The starting design is a 78-residue minibinder that lays two helices against its target, a DUF306 domain-containing protein from unclassified Armatimonadota.

Target sequence: MAPMPWMLSLAALLAAGLLGGCTRSQPFIGKWQGERTDILKGDESPTANTLRIVEVEIKRDGTFVYTSAGFPATGTFRPGNGGLLLDVKEVMGRSIESMGSSAVSQFRPLEVRRVDDTTIEIRDPGGVDRSWIQLKKVAEPATSP

Starting sequence: DEEEEEELENAIMAFYKLMRLFGEEVKAEVAKDGAEVSEDTKKNIKNAKRIAKILIKYAKSKDLKDALKEVLAILEEI

In silico complex, binder last:
Amino acid sequence: MAPMPWMLSLAALLAAGLLGGCTRSQPFIGKWQGERTDILKGDESPTANTLRIVEVEIKRDGTFVYTSAGFPATGTFRPGNGGLLLDVKEVMGRSIESMGSSAVSQFRPLEVRRVDDTTIEIRDPGGVDRSWIQLKKVAEPATSP
Amino acid sequence: DEEEEEELENAIMAFYKLMRLFGEEVKAEVAKDGAEVSEDTKKNIKNAKRIAKILIKYAKSKDLKDALKEVLAILEEI
């Protein structure tokens, strides 16, 4: 009977959607850190180090904190492009919507892709540097080697 | 090398654009409400000033140095 196969297909799609969303984000949960290695080479001052640092924390509650050059951006994430898309909502504690429509158009979703269990890459397609930056997992709970 | 210089100048331009938006919003908020700047905003302002000062040192273009000085001036008013 055609109606019953459709109901089973719909239920499977809904279940896959719910599980897929949570499961697809699981490898990305955690705190990740890397550096832009070519900026201010030879300057080891704390400010130069801050300028090079890129961090992202991807949280189980569906939010993220992305920090570049010490400036935090926060928002929510969703699956996309075979990884995650990070939709920026606030920068430096300010809503990007409150900064006007031109500011909103400048904040494209950040793109995250998985490399392996300890490495992800992040890209800002709306930024000047649109290259993939390699980030390593940070603060992993110690496990017996 | 030329690729490293171009990347730095592009990063300085992106920093300038972000700091302009941030500074204008904070100034408007203070002017409108007379509200005191939050501790997180003070931290962001302090960080922005430190970064602008170091970038002035490395910027090669006069236009970018002037842009960074403008950022500093905006942040100092807050």

The binder's first helix meets the target's F71, V91, M92 and R94. Its second runs from the target's R94 across F71 and L51 to L40 and D43. All structures and binding outcomes here are computer predictions, not measurements. Each variant is built on the current lead, the best design so far, and changed positions always belong to the binder.

We begin with M to L at position 19, where methionine rests against the target's F71 and M92. Given this change, the variant is expected to bind less well than the starting design. No reliable pose emerges, but the shorter, branched leucine may struggle to reach both partners.

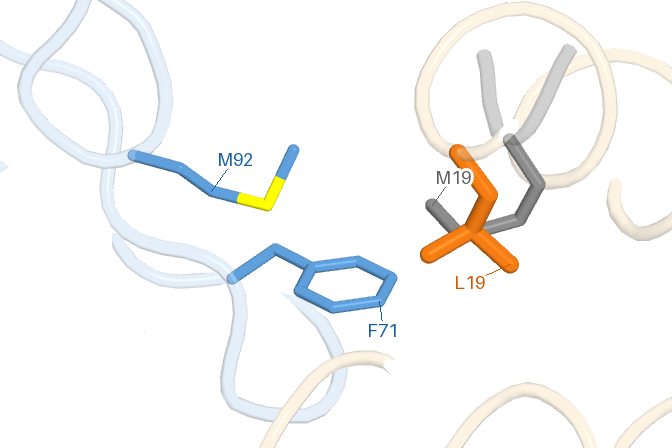
M to L at position 19 beside the target's F71 and M92, with the old side chain gray, the new one orange and target residues blue. These views use one predicted model apiece and draw its polar contacts as dashes; a bond that most other predictions lack is treated as absent in the text.

Next come N to F at position 10, F to L at 15 and R to H at 50. The asparagine touches the target's V128, the phenylalanine meets F71, and the arginine grazes T47 and T50. With these in place, predicted binding is far weaker than the current lead's. The model cannot place this variant with confidence, and no single change can be blamed.

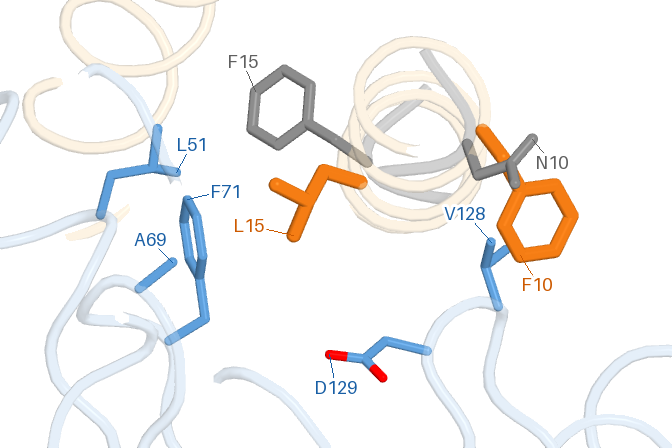
F to L at position 15 and N to F at 10, laid onto the earlier design's pose near the target's L51, F71 and V128.

Consider L to I at position 18, E to T at 25 and I to F at 54. The leucine touches the target's V91, the glutamate lies along R94 and M99 and hydrogen-bonds to S98, and the isoleucine meets L40, T47 and A48. The set helps predicted binding and becomes the current lead. I18 now meets the target's F107, T25 keeps M99, and F54 adds L51 to its predecessor's contacts. The ring plausibly fills that greasy patch more fully, though the three changes share the credit.

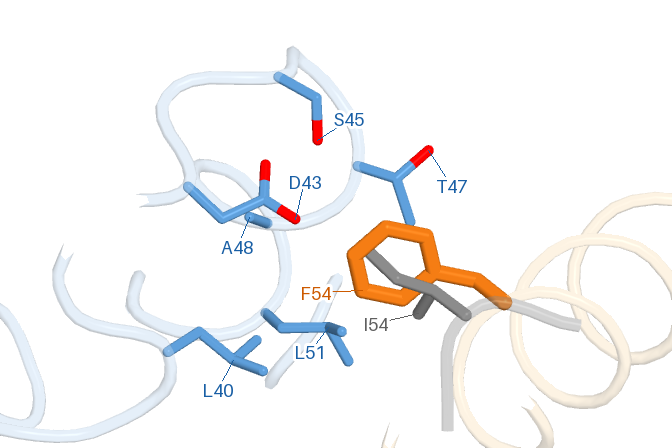
I to F at position 54 among the target's L40, T47, A48 and L51.

The next variant has V to D at position 26 and E to S at 29. The valine brushes the target's R94, and the glutamate forms a salt bridge with it. Given these changes, binding is expected to fall far short of the current lead's. There is no trustworthy pose to inspect. Serine cannot form the salt bridge, and an aspartate placed nearby apparently does not compensate.

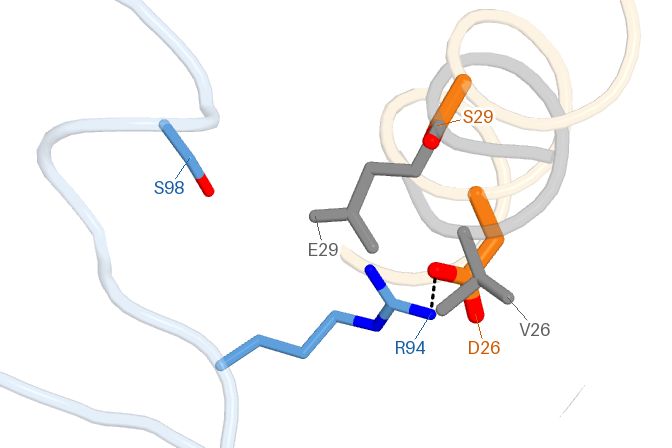
E to S at position 29 and V to D at 26 near the target's R94 and S98.

Now take E to L at position 7, M to F at 19 and F to R at 22. The glutamate skims the target's D38 and I39, the methionine meets F71 and M92, and the phenylalanine lies on M92. With these in place, the target is predicted to be engaged far less well. The pose is uncertain, but one suspect is the arginine, which brings positive charge to a greasy spot near the target's R94.

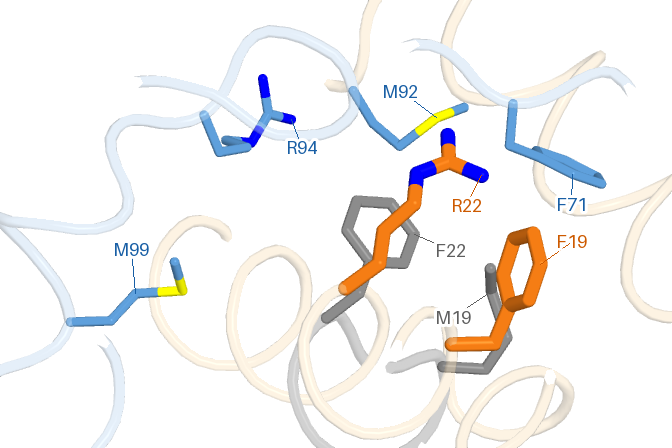
F to R at position 22 and M to F at 19 near the target's F71, M92 and R94.

Let's look at L to F at position 21 and N to Y at 44, where the old residues touch the target's A103 and M92, respectively. The pair improves predicted binding and is carried forward. F21 settles among the target's V91, R94, I96 and M99, while Y44 covers P72 as well as M92. Both rings probably bury more nonpolar surface.

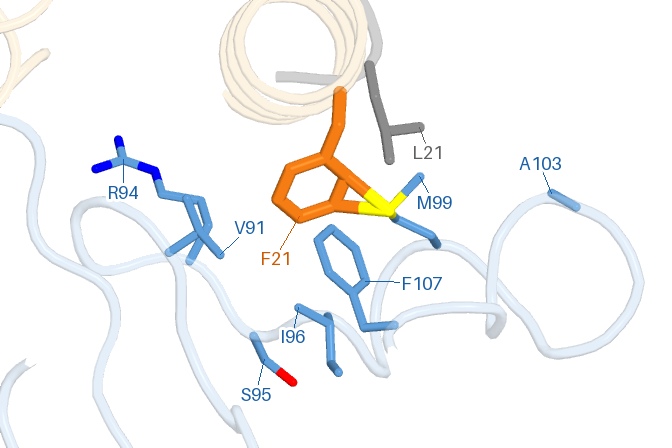
L to F at position 21 among the target's V91, R94, I96 and M99.

Next is A to G at position 14, where alanine only grazes the target's V128. Given this change, the variant is expected to surpass the current lead, and it takes over. Glycine's own contact is just as faint, but the neighboring F15 gains the target's L51 and A69, while N10's hydrogen bond to V128 and M19's contact with M92 go. Glycine usually destabilizes a helix, yet removing the methyl group may let this one settle more snugly.

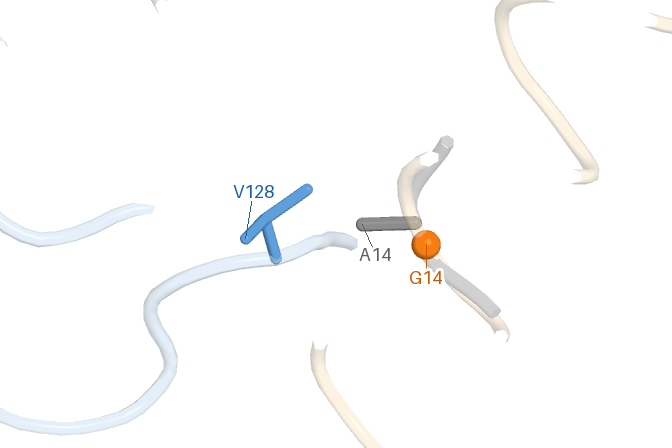
A to G at position 14 beside the target's V128.

I to L at position 18 restores the starting residue, replacing an isoleucine that now just brushes the target's M92 and V128. With leucine in place, predicted binding is weaker. L18 gains contact with the target's V91 and M92, but F15 loses L51 and A69, and F21 loses F107. A local gain seems to be paid for by the neighbors.

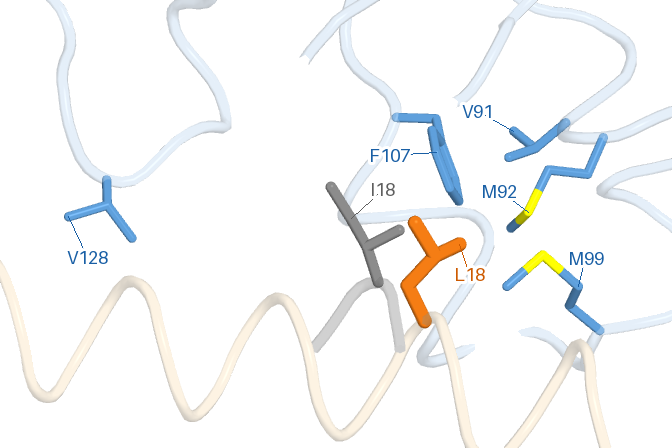
I to L at position 18 near the target's V91, M92 and F107.

Consider A to D at position 48, where alanine touches the target's F71. It leaves predicted binding about the same and is not kept. The aspartate lies against the target's M92 instead. A charge beside greasy residues is often costly, and the contacts do not explain the tolerance.

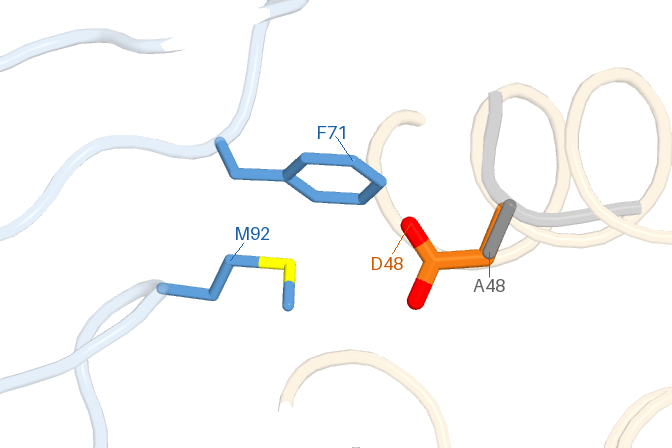
A to D at position 48 near the target's F71 and M92.

Then comes Y to V at position 44, where tyrosine covers the target's P72 and M92. Given this change, binding is expected to fall short of the current lead's. Valine hardly reaches the target's F71 and M92, and F15 again loses L51 and A69. A new salt bridge from K17 to the target's D124 appears as E4 loses its own to K41. Valine is probably too short to do the ring's job.

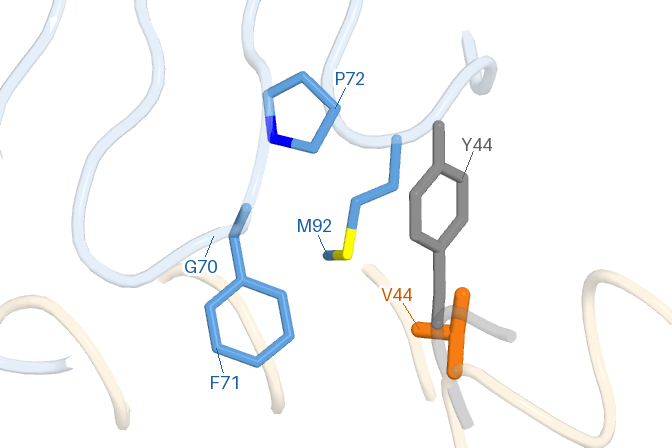
Y to V at position 44 beside the target's F71, P72 and M92.

The next variant combines F to M at position 21, V to F at 26 and Y to F at 44. The phenylalanine sits against the target's V91, M99 and F107, the valine brushes R94, and the tyrosine covers P72 and M92. With these in place, modelled binding is far worse. No dependable pose results, so a lost ring at 21, crowding at 26 and a missing hydroxyl at 44 all remain possible causes.

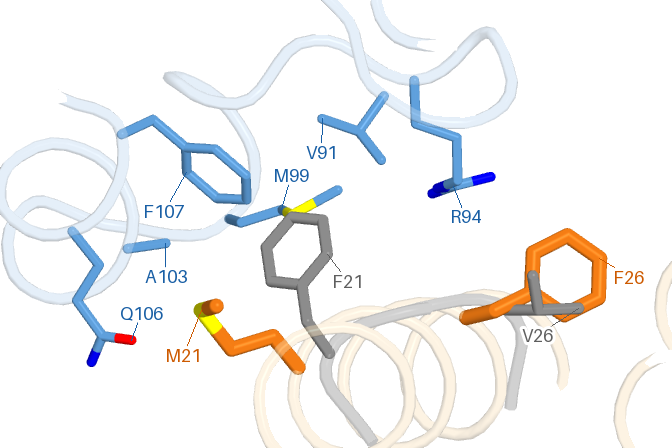
F to M at position 21 and V to F at 26 near the target's V91, R94, M99 and F107.

Let's turn to F to T at position 15, T to E at 41 and Y to V at 44. The phenylalanine spans the target's L51, A69, F71 and V128, the threonine hydrogen-bonds to R94, and the tyrosine covers P72 and M92. The set hurts predicted binding greatly. T15 retains only the target's F71, and V44 scarcely reaches M92. E41 forms a salt bridge with the target's R94, but that seems a poor trade for two rings.

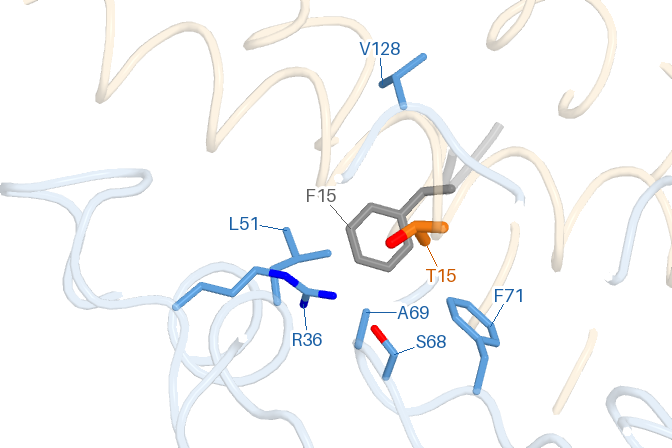
F to T at position 15 among the target's L51, A69, F71 and V128.

Next is T to S at position 41, where threonine both leans on and hydrogen-bonds to the target's R94. Given this change, the variant is expected to roughly equal the current lead, which stays. Serine keeps only the hydrogen bond, suggesting that the methyl group adds little.

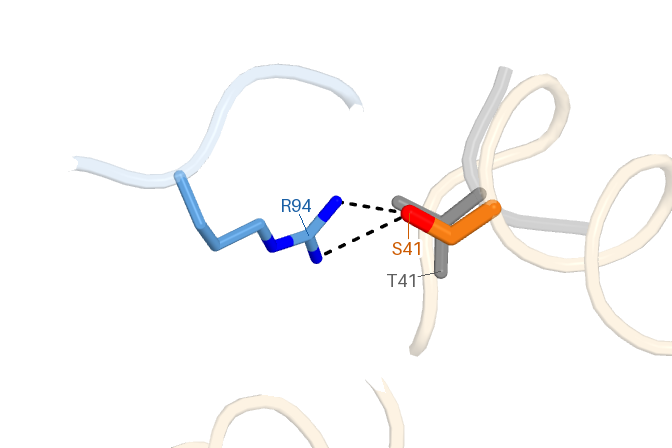
T to S at position 41 beside the target's R94.

Now take Y to W at position 44, R to M at 50 and I to L at 51. The tyrosine covers the target's P72 and M92, the arginine hydrogen-bonds to T47, and the isoleucine meets the target's L51 and F71. With these in place, the target is predicted to be engaged less well. The tryptophan and leucine keep the same partners, but M50 loses the hydrogen bond, and F15 and M19 slip off the target's F71. Either loss could contribute.

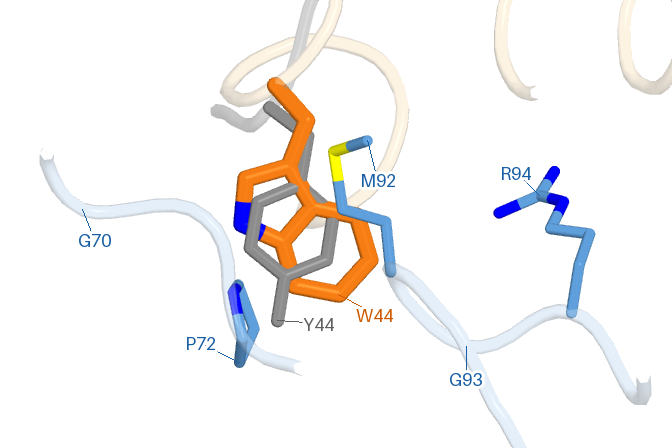
Y to W at position 44 near the target's P72 and M92.

Consider F to L at position 22, where the ring lies on the target's M92. It helps predicted binding, and the variant becomes the current lead. Leucine keeps that contact, while F15 loses the target's F71. The contacts do not explain the gain, though a smaller greasy side chain may fit more comfortably.

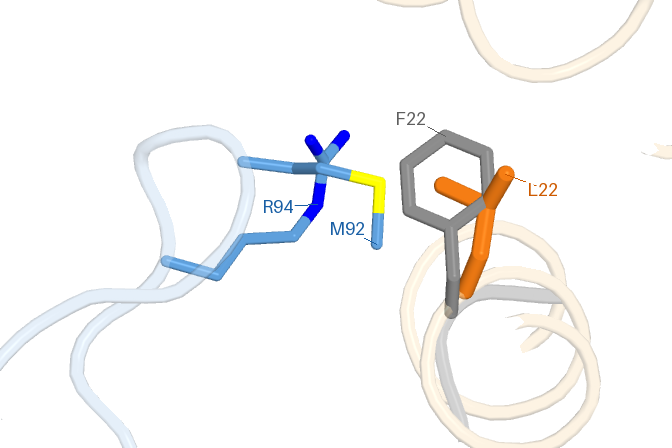
F to L at position 22 beside the target's M92 and R94.

Next come G to Y at position 14, M to L at 19 and I to V at 51. The glycine skims the target's G127 and V128, the methionine touches F71, and the isoleucine meets the target's L51 and F71. Given these changes, binding is expected to fall far below the current lead's. Y14 reaches the target's Y66 and V128, and L19 keeps F71. However, V51 loses the target's L51, F15 loses V128, and R50 loses its hydrogen bond. Bulk at 14 may displace the helix, while valine may leave a gap.

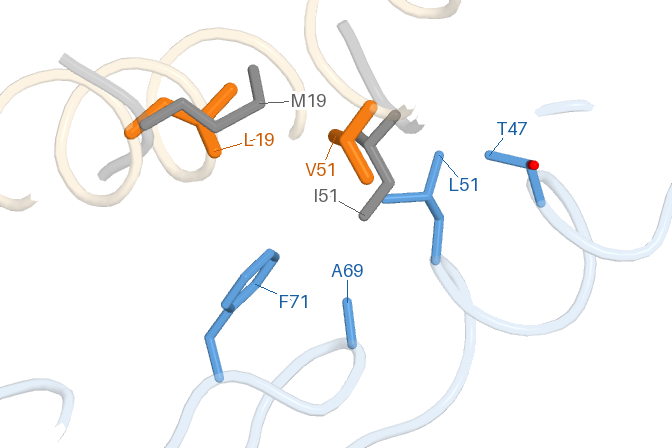
I to V at position 51 and M to L at 19 near the target's L51 and F71.

Another variant pairs R to Q at position 50 with Y to K at 58. The arginine hydrogen-bonds to the target's T47, while the tyrosine rests on L40 and hydrogen-bonds to D43. With these in place, predicted binding is far weaker. Q50 makes no lasting contact, and K58 keeps the target's L40 and forms a salt bridge with D43. That charge pair, perhaps weakened by water, apparently cannot replace the ring and the hydrogen bonds.

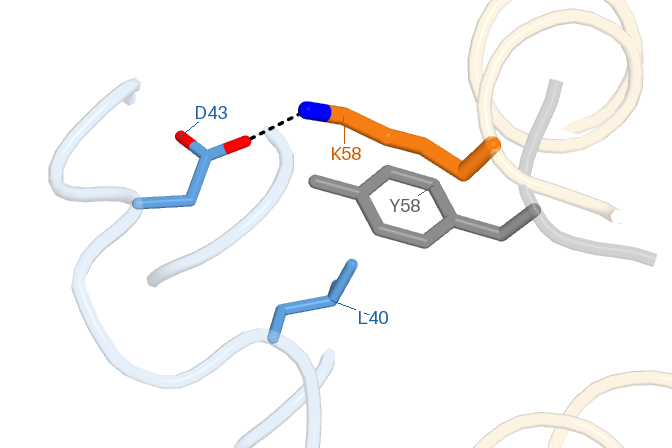
Y to K at position 58 beside the target's L40 and D43.

Let's revisit M to L at position 19, where methionine now touches only the target's F71. It makes little difference to predicted binding and is not kept. Leucine holds the same contact, though L55 loses the target's L51. This change hurt the starting design, perhaps because methionine then also reached the target's M92, a reminder that a change's effect depends on its surroundings.

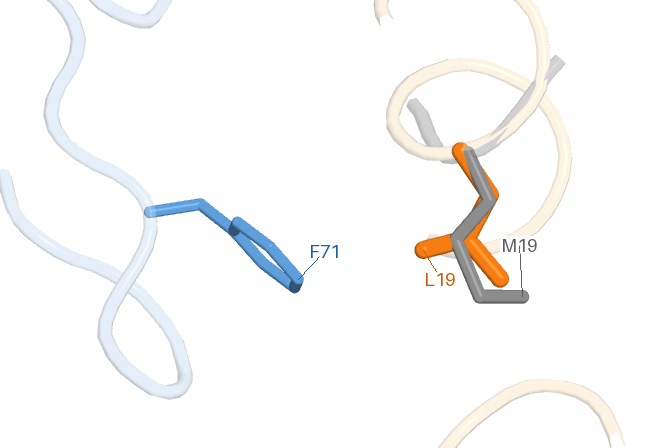
M to L at position 19 beside the target's F71.

The best design overall carries A to G at position 14, L to I at 18, L to F at 21, F to L at 22, E to T at 25, N to Y at 44 and I to F at 54. It is predicted to bind far better than the start, with a confidently modelled interface.

Final sequence: DEEEEEELENAIMGFYKIMRFLGETVKAEVAKDGAEVSEDTKKYIKNAKRIAKFLIKYAKSKDLKDALKEVLAILEEI

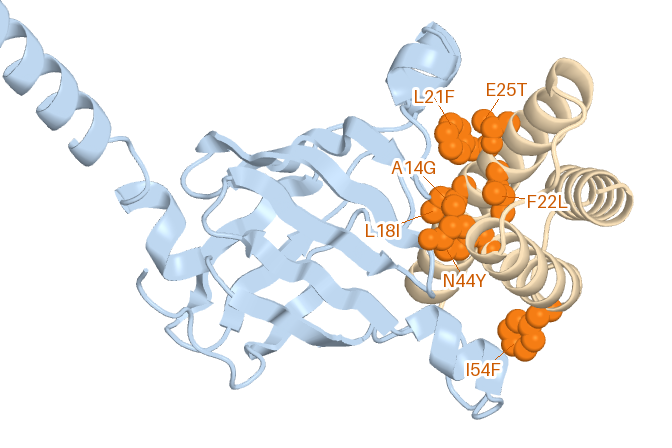
The final complex, with the target pale blue, the binder pale orange and side chains that differ from the start as orange spheres.

The predictions favor broad nonpolar coverage of this target, anchored by aromatic rings. On the binder, F15 meets the target's L51, A69 and V128; F21 sits among V91, I96, M99 and F107; Y44 covers P72 and M92; and F54 spans L40 to L51. Medium-sized greasy side chains fill in, with I18, I51 and either M or L at 19 against the target's F71, and L22 against M92. Glycine is preferred at 14.

Around this core, the favored design pairs E29 and a small hydroxyl side chain at 41 with the target's R94, R50 with T47, and Y58 with D43. The predictions argue against shrinking the rings, even when a salt bridge is gained. Bulk at 14, positive charge at 22 and loss of the acid at 29 also look best avoided, though each was tested only alongside other changes.